Side-chain replacements in a nanobody against a sigma factor 70 region 4 domain

A binder at this site has to cover a surface where oily and charged groups lie side by side. Helices and a short loop present leucine, methionine and aromatic side chains among acids, bases and amides, and a polar group that loses its water needs another partner. The target is an RNA polymerase sigma factor 70 region 4 type 2 domain-containing protein from Chromobacteriaceae.

The target sequence, possibly one domain of that protein: MKLEQFNHVADLIGLKKQSREAVWLMEIDGMTGYAAAKQLDISESTVSRAHARFRRAIKELNAMASHLPLETR

The starting nanobody: EVQLVESGGGVVQPGGSLRLSCAASGFAIEESLMYWYRQAAGIERELIARIGVFGSIYYVDSVKGRFTISRDNSENTMYLQMNSLRAEDTGLYYCAKLKRGGNRDEPDLIWGQGTLVTVSS

This is the structural model for those sequences.
């Protein structure tokens, strides 16, 4: 996932700076929620909730995309 | 290949200023958590500043108000502006990036070669 795509989804669901950093570490760098929480000195529950919101948004967007026509150039 | 090259170190008197640069290649610095560490003789490396992808910033208490971390994404370069330098700031300064993959519970860093800062009267 490119940074621009990530930011678009994160903006859509209103992820704040710290939570956004944590979700980025998990999605791009493959870090666990525990490690991301420690790295950023925020609670695991905050990270877990932010990650769940992000993954739900991705799931919903992918479901929408599967029902839209695709145009190949 | 990921590479980090520090520059800007030198000899300066107490109270002086230096700006360190960390030129990155092989990745975009705006997409990684980036760090400055320092190491004095006989002491393990110490994290002194960190800048996140989305602008979160950390400083160790001993440098707060004196050091400023920043980056210029168009030049793929991170900076450390060091003001009001003290003798205890003497050491080898490293930039680092979070290594992708590896230990997910204890992530590793990729290091530059370091640039020497000497604060002497």
């Amino acid at each position: 996932m490119k940074l621009e795509q990530f930011n678009h989804v994160a903006d859509l669901i209103g992820l704040k700076k710290q939570s956004r950093e944590a979700v980025w570490l998990m999605e791009i760098d493959g870090m666990t929620g525990y490690a991301a929480a420690k790295q950023l000195d925020i609670s695991e529950s905050t990270v877990s909730r932010a990650h769940a919101r992000f993954r739900r948004a991705i799931k919903e967007l992918n479901a929408m995309a599967s029902h839209l026509p695709l145009e190949t150039r | 290949e990921v590479q980090l090259v520090e520059s800007g170190g030198g000899v300066v008197q107490p109270g002086g200023s230096l700006r360190l640069s960390c030129a990155a290649s092989g990745f975009a610095i705006e997409e990684s958590l980036m760090y400055w560490y320092r190491q004095a003789a006989g002491i393990e490396r110490e994290l002194i500043a960190r800048i996140g992808v989305f602008g979160s910033i950390y400083y160790v208490d001993s440098v707060k108000g004196r050091f400023t971390i920043s980056r210029d994404n168009s030049e793929n370069t991170m900076y450390l502006q060091m003001n009001s330098l003290r003798a205890e700031d003497t050491g080898l300064y490293y930039c680092a990036k979070l290594k992708r993959g590896g230990n997910r519970d204890e992530p590793d860093l990729i290091w530059g070669q370091g640039t020497l800062v000497t604060v002497s009267s």

Numbering runs sequentially along each chain and follows no antibody scheme. All structures and outcomes here are computed predictions, untested by experiment.

In the starting model, the binder's CDR2 hydrogen bonds to target Glu21 and sets Phe54 against the surrounding helical surface. CDR1 meets target Leu25 and Gln39, while CDR3 follows the target loop from Gly30 to Thr32. Each mutant is compared with the parent sequence, meaning the best design up to that point.

Replacing binder serine 56 with valine, in CDR2, is strongly favored by the calculation. The serine hydrogen bonds to target Glu21, whereas the valine rests against Lys17, Gln18 and Glu21. These target residues have polar tips but hydrocarbon stems, and covering the stems is probably worth more than a hydrogen bond that water could also supply. Val56 enters the parent sequence.

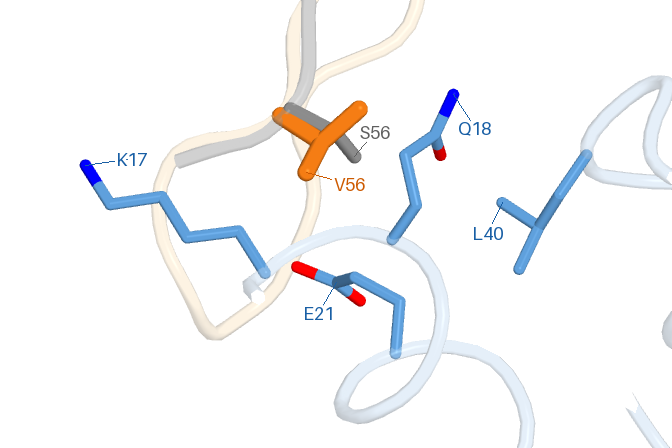
Serine 56 to valine, with the old side chain in gray, the new one in orange, and target Lys17, Gln18, Glu21 and Leu40 in blue. In every panel, a dashed line is a polar contact in that particular model; the discussion ignores those that don't recur across predictions.

Glycine 52 to phenylalanine, also in the binder's CDR2, is favored. Glycine only grazes target Glu21, but the ring lies against Glu21, Leu25, Gln39 and Leu40, apparently filling a vacant, partly hydrophobic space. The backbone of binder Gly55 and Val56 also gains hydrogen bonds to target Glu21. Phe52 is carried forward.

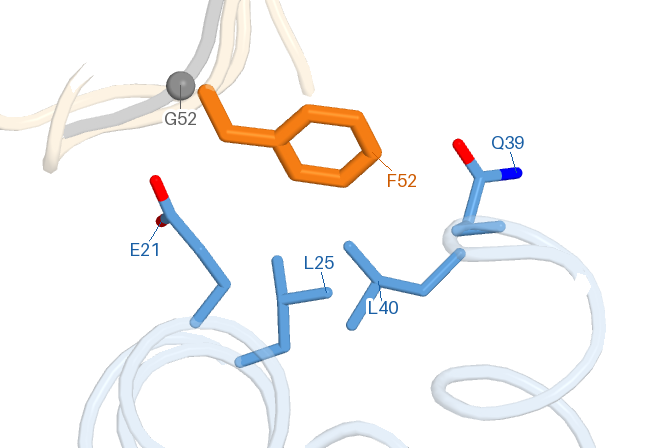
Glycine 52 to phenylalanine, beside target Glu21, Leu25, Gln39 and Leu40.

In CDR3, arginine 104 to methionine leaves the calculation essentially indifferent. The arginine contacts target Gly30 and hydrogen bonds to its backbone. Methionine leans on target Met31 and pairs its own backbone with that of Gly30, while the main-chain bond to Thr32 persists. This looks like an even exchange, and the parent sequence keeps arginine.

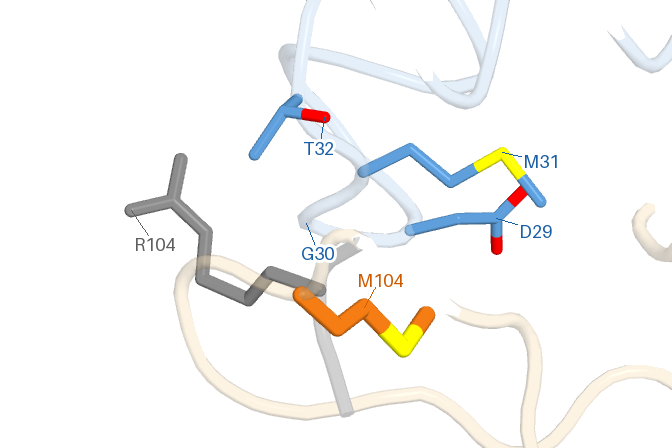
Arginine 104 to methionine, with target Asp29, Gly30, Met31 and Thr32.

A mutant combining valine 53 to arginine and valine 56 to isoleucine in CDR2 with arginine 104 to valine and aspartate 105 to tyrosine in CDR3 is strongly disfavored. Arg53 preserves the contacts with target Glu21 and Trp24, but binder positions 55 and 56 lose their backbone bonds to Glu21. Val104 and Tyr105 give up the hydrogen bonds to target Gly30 and Thr32, and packing by binder Leu33 and Phe52 thins. Releasing the target loop is a plausible cost, though no single replacement can be blamed. None is kept.

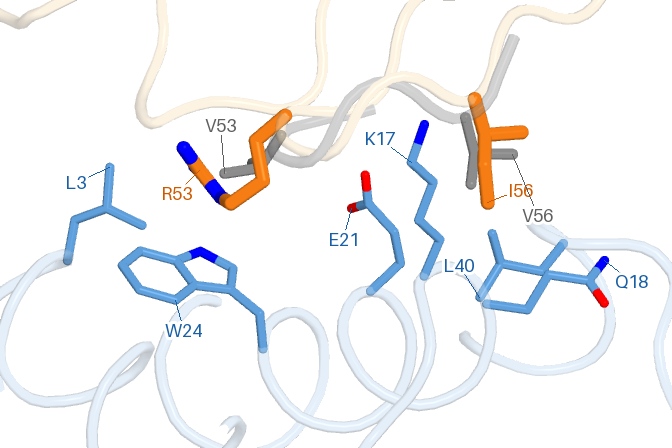
Valine 56 to isoleucine and valine 53 to arginine, near target Lys17, Gln18, Glu21 and Trp24.

Taken together, binder tyrosine 35 to tryptophan, glycine 55 to alanine, valine 56 to isoleucine and proline 107 to asparagine are disfavored by the calculation. In CDR1, Trp35 touches target Gln39 without the tyrosine's hydrogen bond, although binder Arg50 gains one to that residue. Ala55 keeps its backbone bond to target Glu21, and Ile56 packs there but loses its own. In CDR3, both position 107 and Leu98 come off target Met31. Uncovering that methionine may matter, but the effects cannot be separated, and the parent sequence stands.

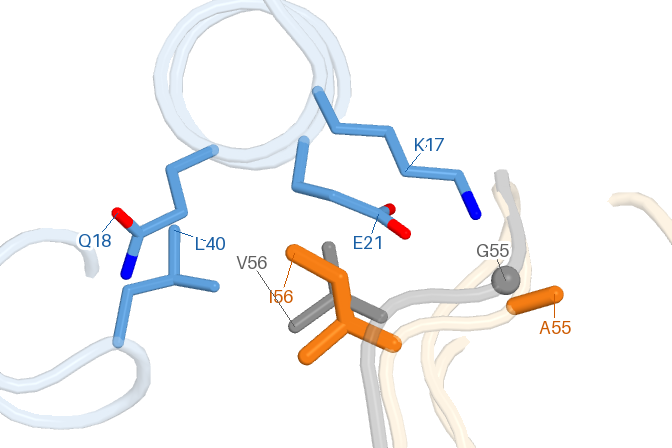
Valine 56 to isoleucine and glycine 55 to alanine, with target Lys17, Gln18, Glu21 and Leu40.

For leucine 33 to tryptophan, in CDR1, the calculation strongly disfavors the mutant. Leucine contacts target Leu25 and Gln39; the indole also reaches Met31 and Leu40 and hydrogen bonds to Glu21. Its neighbors suffer, however: binder Phe52 leaves target Leu25, Val56 loses its backbone bond to target Glu21, and Leu98 leaves target Asp29. Trp33 and Phe52 now claim much the same patch, so crowding is a reasonable inference. Leu33 stays.

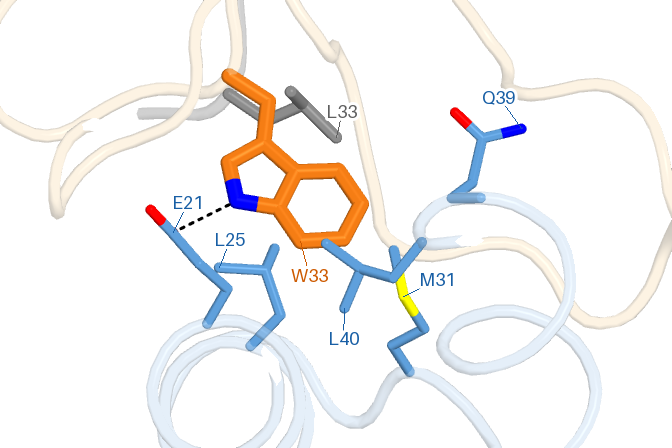
Leucine 33 to tryptophan, among target Glu21, Leu25, Met31, Gln39 and Leu40.

Glycine 102 to proline, in CDR3, is neither favored nor disfavored. Glycine has no lasting contact with the target, and proline just brushes Gly30; elsewhere, binder Glu31 picks up target Leu3. Proline restricts a loop's backbone, but any stiffening brings no evident benefit here, and the replacement is not adopted.

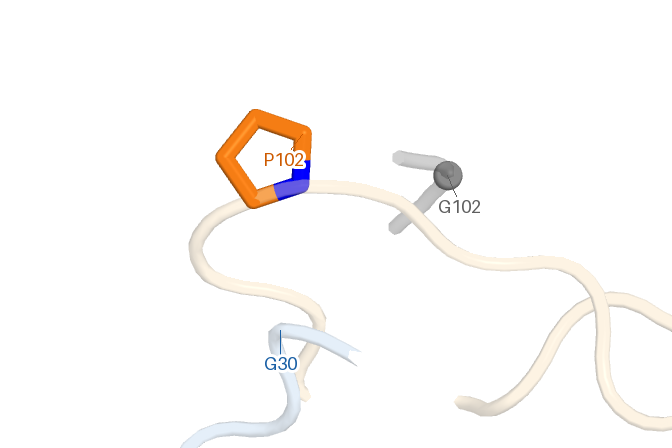
Glycine 102 to proline near target Gly30, with the old binder superimposed on the new pose.

Changing binder phenylalanine 52 to methionine is disfavored. Methionine still reaches target Glu21, Leu25 and Leu40 but misses Gln39, and binder Leu33 slips off target Leu25. A flexible chain probably fills this space less well than a broad, rigid ring, so hydrophobicity alone seems insufficient. The parent sequence retains Phe52.

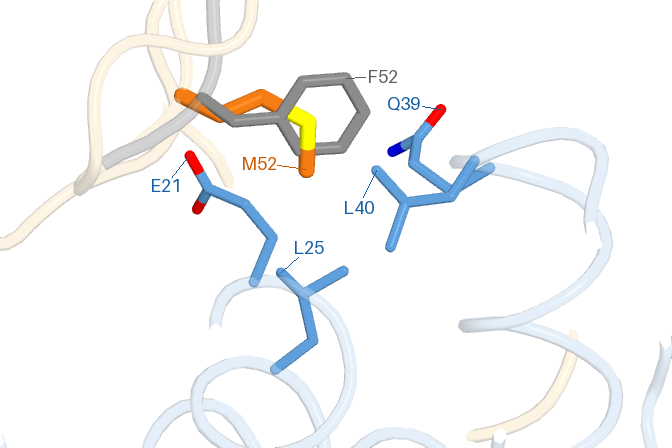
Phenylalanine 52 to methionine, with target Glu21, Leu25, Gln39 and Leu40.

Phenylalanine 54 to leucine, in CDR2, is disfavored by the calculation. The ring sits among target Leu3, Phe6, Asn7, Arg20, Glu21 and Trp24. Leucine keeps the backbone bond to Glu21 but loses Phe6, Asn7 and Trp24, which suggests that it is too small to span this partly aromatic pocket. It is set aside.

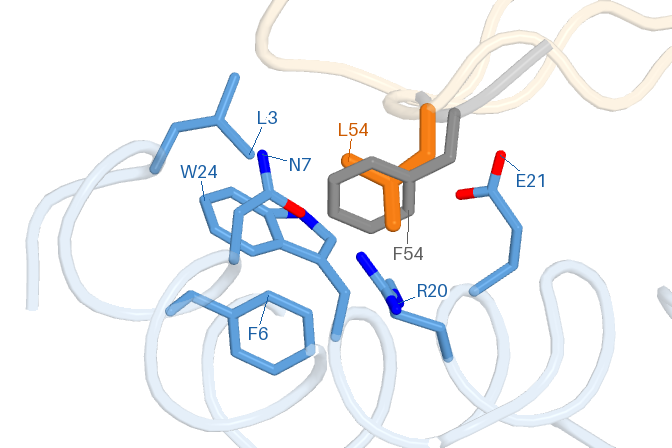
Phenylalanine 54 to leucine, among target Leu3, Phe6, Asn7, Arg20, Glu21 and Trp24.

At the same binder position, phenylalanine 54 to isoleucine is also disfavored. Isoleucine holds target Phe6, Arg20 and Glu21 and adds Lys17, but gives up Leu3, Asn7 and Trp24. Binder Val53 takes up the Leu3 contact, apparently without making good the loss of the ring, and the parent sequence is unchanged.

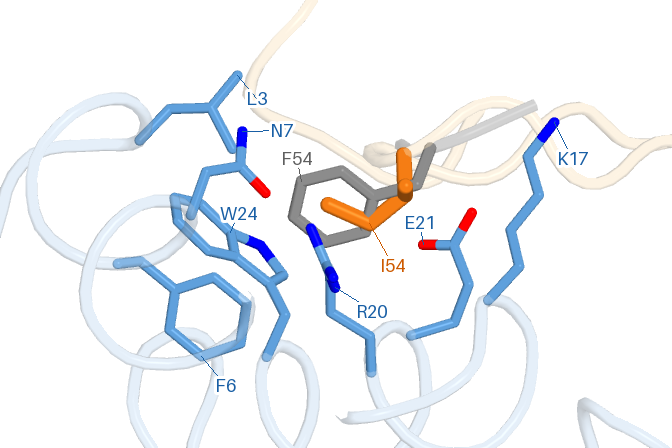
Phenylalanine 54 to isoleucine, with target Leu3, Phe6, Asn7, Lys17, Arg20, Glu21 and Trp24.

Phenylalanine 54 to valine gives a mutant that the calculation strongly disfavors. Of the ring's target partners, only Arg20 and Glu21 remain. The backbone bond to Glu21 survives, as it does with leucine and isoleucine, so the penalty probably reflects lost packing, greatest for the smallest side chain. Phe54 stays.

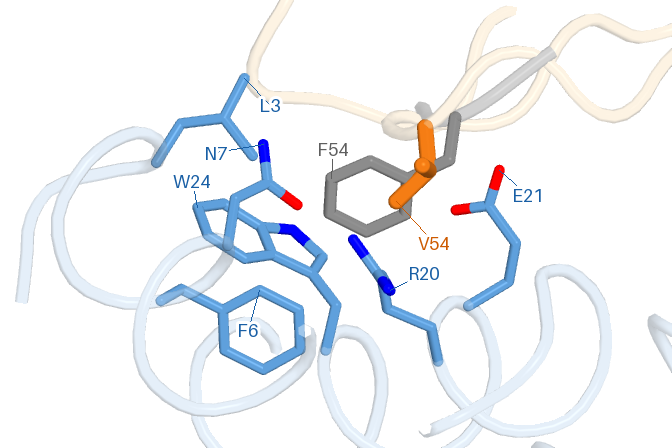
Phenylalanine 54 to valine, beside target Leu3, Phe6, Asn7, Arg20, Glu21 and Trp24.

Binder phenylalanine 52 to arginine is strongly disfavored and is not kept. The complex can no longer be modelled reliably, so there are no new contacts to interpret. The ring lies against target Leu25 and Leu40, and burying a charge there would presumably be costly even with Glu21 nearby.

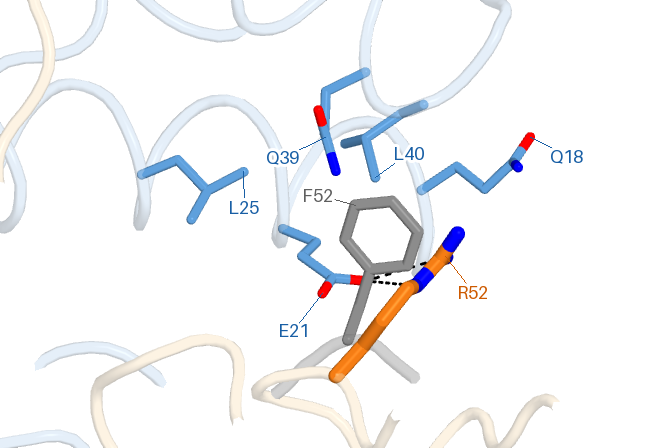
Phenylalanine 52 to arginine, with target Gln18, Glu21, Leu25, Gln39 and Leu40.

A binder carrying tyrosine 35 to asparagine, phenylalanine 54 to leucine, valine 56 to tryptophan and arginine 100 to valine is strongly disfavored by the calculation. The short Asn35 loses the hydrogen bond to target Gln39, Leu54 misses target Leu3 and Asn7, and Val100, in CDR3, cannot make the arginine's salt bridge to target Asp29. Trp56 covers much the same surface as valine. Leu54 is already unfavorable alone, but the share of each other replacement is unresolved. The parent sequence takes none of them.

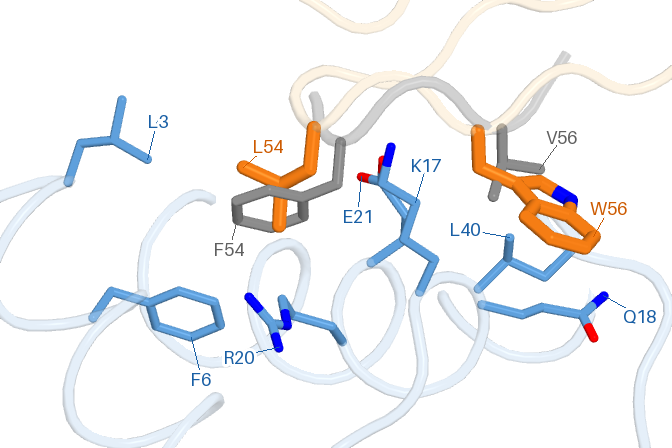
Phenylalanine 54 to leucine and valine 56 to tryptophan, near target Leu3, Phe6, Lys17, Gln18, Arg20 and Glu21.

Arginine 50 to tyrosine, in CDR2, is strongly disfavored. Both side chains hydrogen bond to the backbone of target Gln39, but only arginine also packs against that residue. So modest a difference in contacts does not explain the size of the penalty. Arg50 is retained.

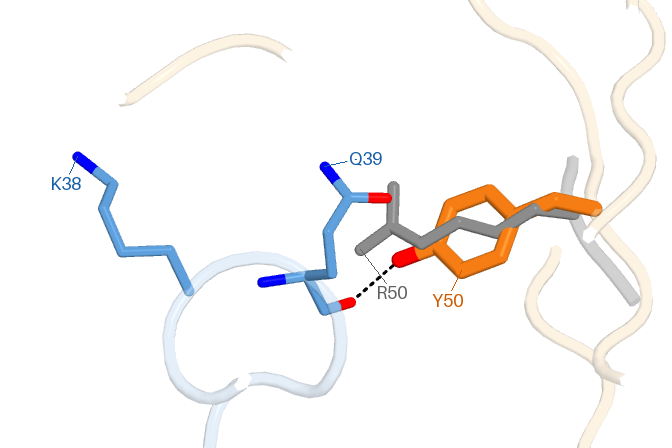
Arginine 50 to tyrosine, beside target Lys38 and Gln39.

Combining binder leucine 33 to tryptophan, phenylalanine 52 to glycine, glycine 102 to proline and arginine 104 to methionine is favored by the calculation, and all four pass into the parent sequence. Trp33 hydrogen bonds to target Glu21 and covers Glu21, Leu25, Gln39 and Leu40, the very patch that Phe52 vacates. In CDR3, Pro102 grazes target Gly30, and Met104 again lies on target Met31 with backbone bonds to either side. Binder Asn103 gains a main-chain bond to target Gly30, while binder Arg100 and Glu31 reach target Ile28 and Leu3, respectively.

Tryptophan 33 is strongly disfavored alongside Phe52, yet belongs to a favored mutant alongside Gly52. The likely reading is that the patch has room for one large ring, and the indole offers a hydrogen bond that phenylalanine cannot. The CDR3 replacements, each neutral alone, may still contribute in this setting.

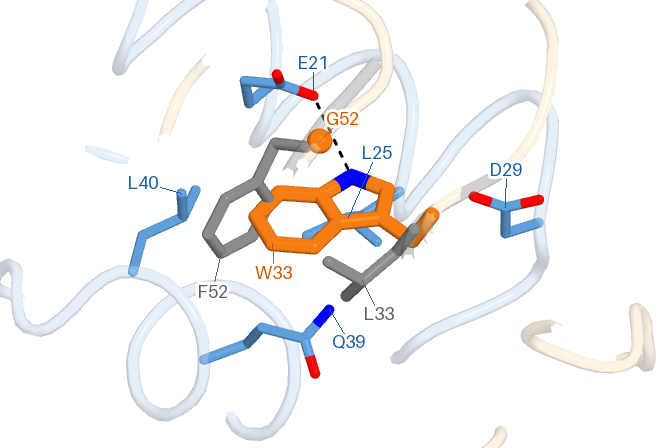
Leucine 33 to tryptophan and phenylalanine 52 to glycine, with target Glu21, Leu25, Asp29, Gln39 and Leu40.

On this parent sequence, phenylalanine 54 to leucine is disfavored. Leucine adds a backbone bond to target Lys17 but loses the ring's contacts with Leu3, Phe6 and Trp24. The pocket's apparent preference for the larger, aromatic side chain thus holds in both backgrounds, and Phe54 remains.

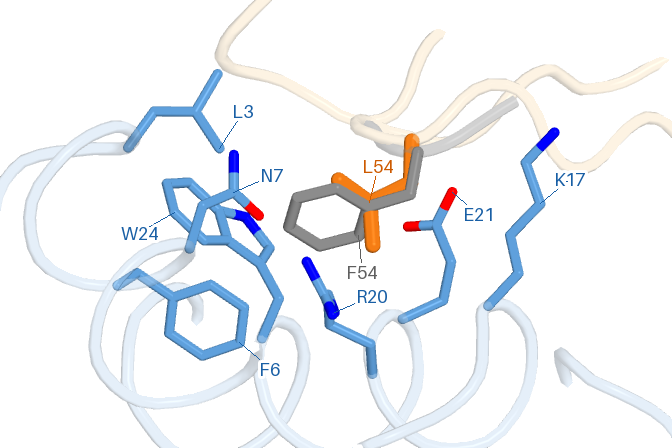
Phenylalanine 54 to leucine, with target Leu3, Phe6, Asn7, Lys17, Arg20, Glu21 and Trp24.

The best design of the series differs from the start by Trp33, Val56, Pro102 and Met104, with position 52 back at glycine. It is strongly favored over the starting nanobody, and its interface is predicted with confidence.

Its sequence: EVQLVESGGGVVQPGGSLRLSCAASGFAIEESWMYWYRQAAGIERELIARIGVFGVIYYVDSVKGRFTISRDNSENTMYLQMNSLRAEDTGLYYCAKLKRGPNMDEPDLIWGQGTLVTVSS

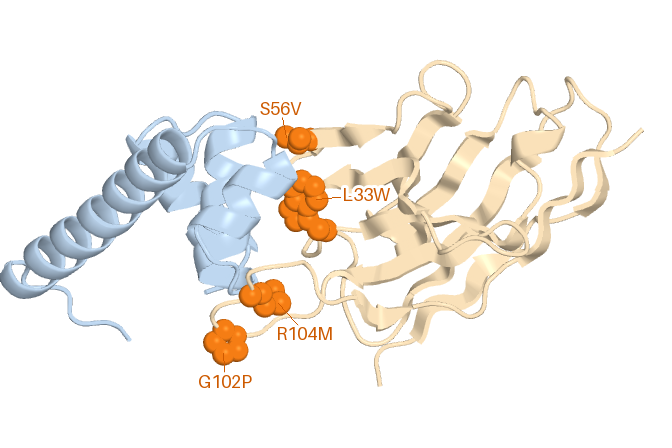
The final complex, with the target in pale blue, the binder in pale orange, and side chains that differ from the start as orange spheres.

The predictions favor a binder that surrounds target Glu21 with hydrogen bonds, from the backbone of CDR2 residues 53 to 56 and from Trp33, and packs nonpolar side chains around them. They prefer phenylalanine at binder position 54, toward target Leu3, Phe6 and Trp24, and valine over serine at 56, along target Lys17 and Gln18. Over target Leu25 and Leu40 they favor a single aromatic ring, supplied by Phe52 with Leu33 or, in the best design, by Trp33 with Gly52.

Around this core, the favored designs keep binder Tyr35 and Arg50 on target Gln39, binder Arg100 paired with target Asp29, binder Asp105 bonded to target Thr32, and nonpolar Leu98 and Pro107 against target Met31. Of these, only Arg50 is tested alone. Position 104 accepts arginine or methionine, both of which preserve backbone pairing with the target loop. The predictions argue against smaller aliphatic residues at 54, arginine at 52, tyrosine at 50, large rings at both 33 and 52, and combinations that strip CDR3 of its contacts with target Asp29 to Thr32.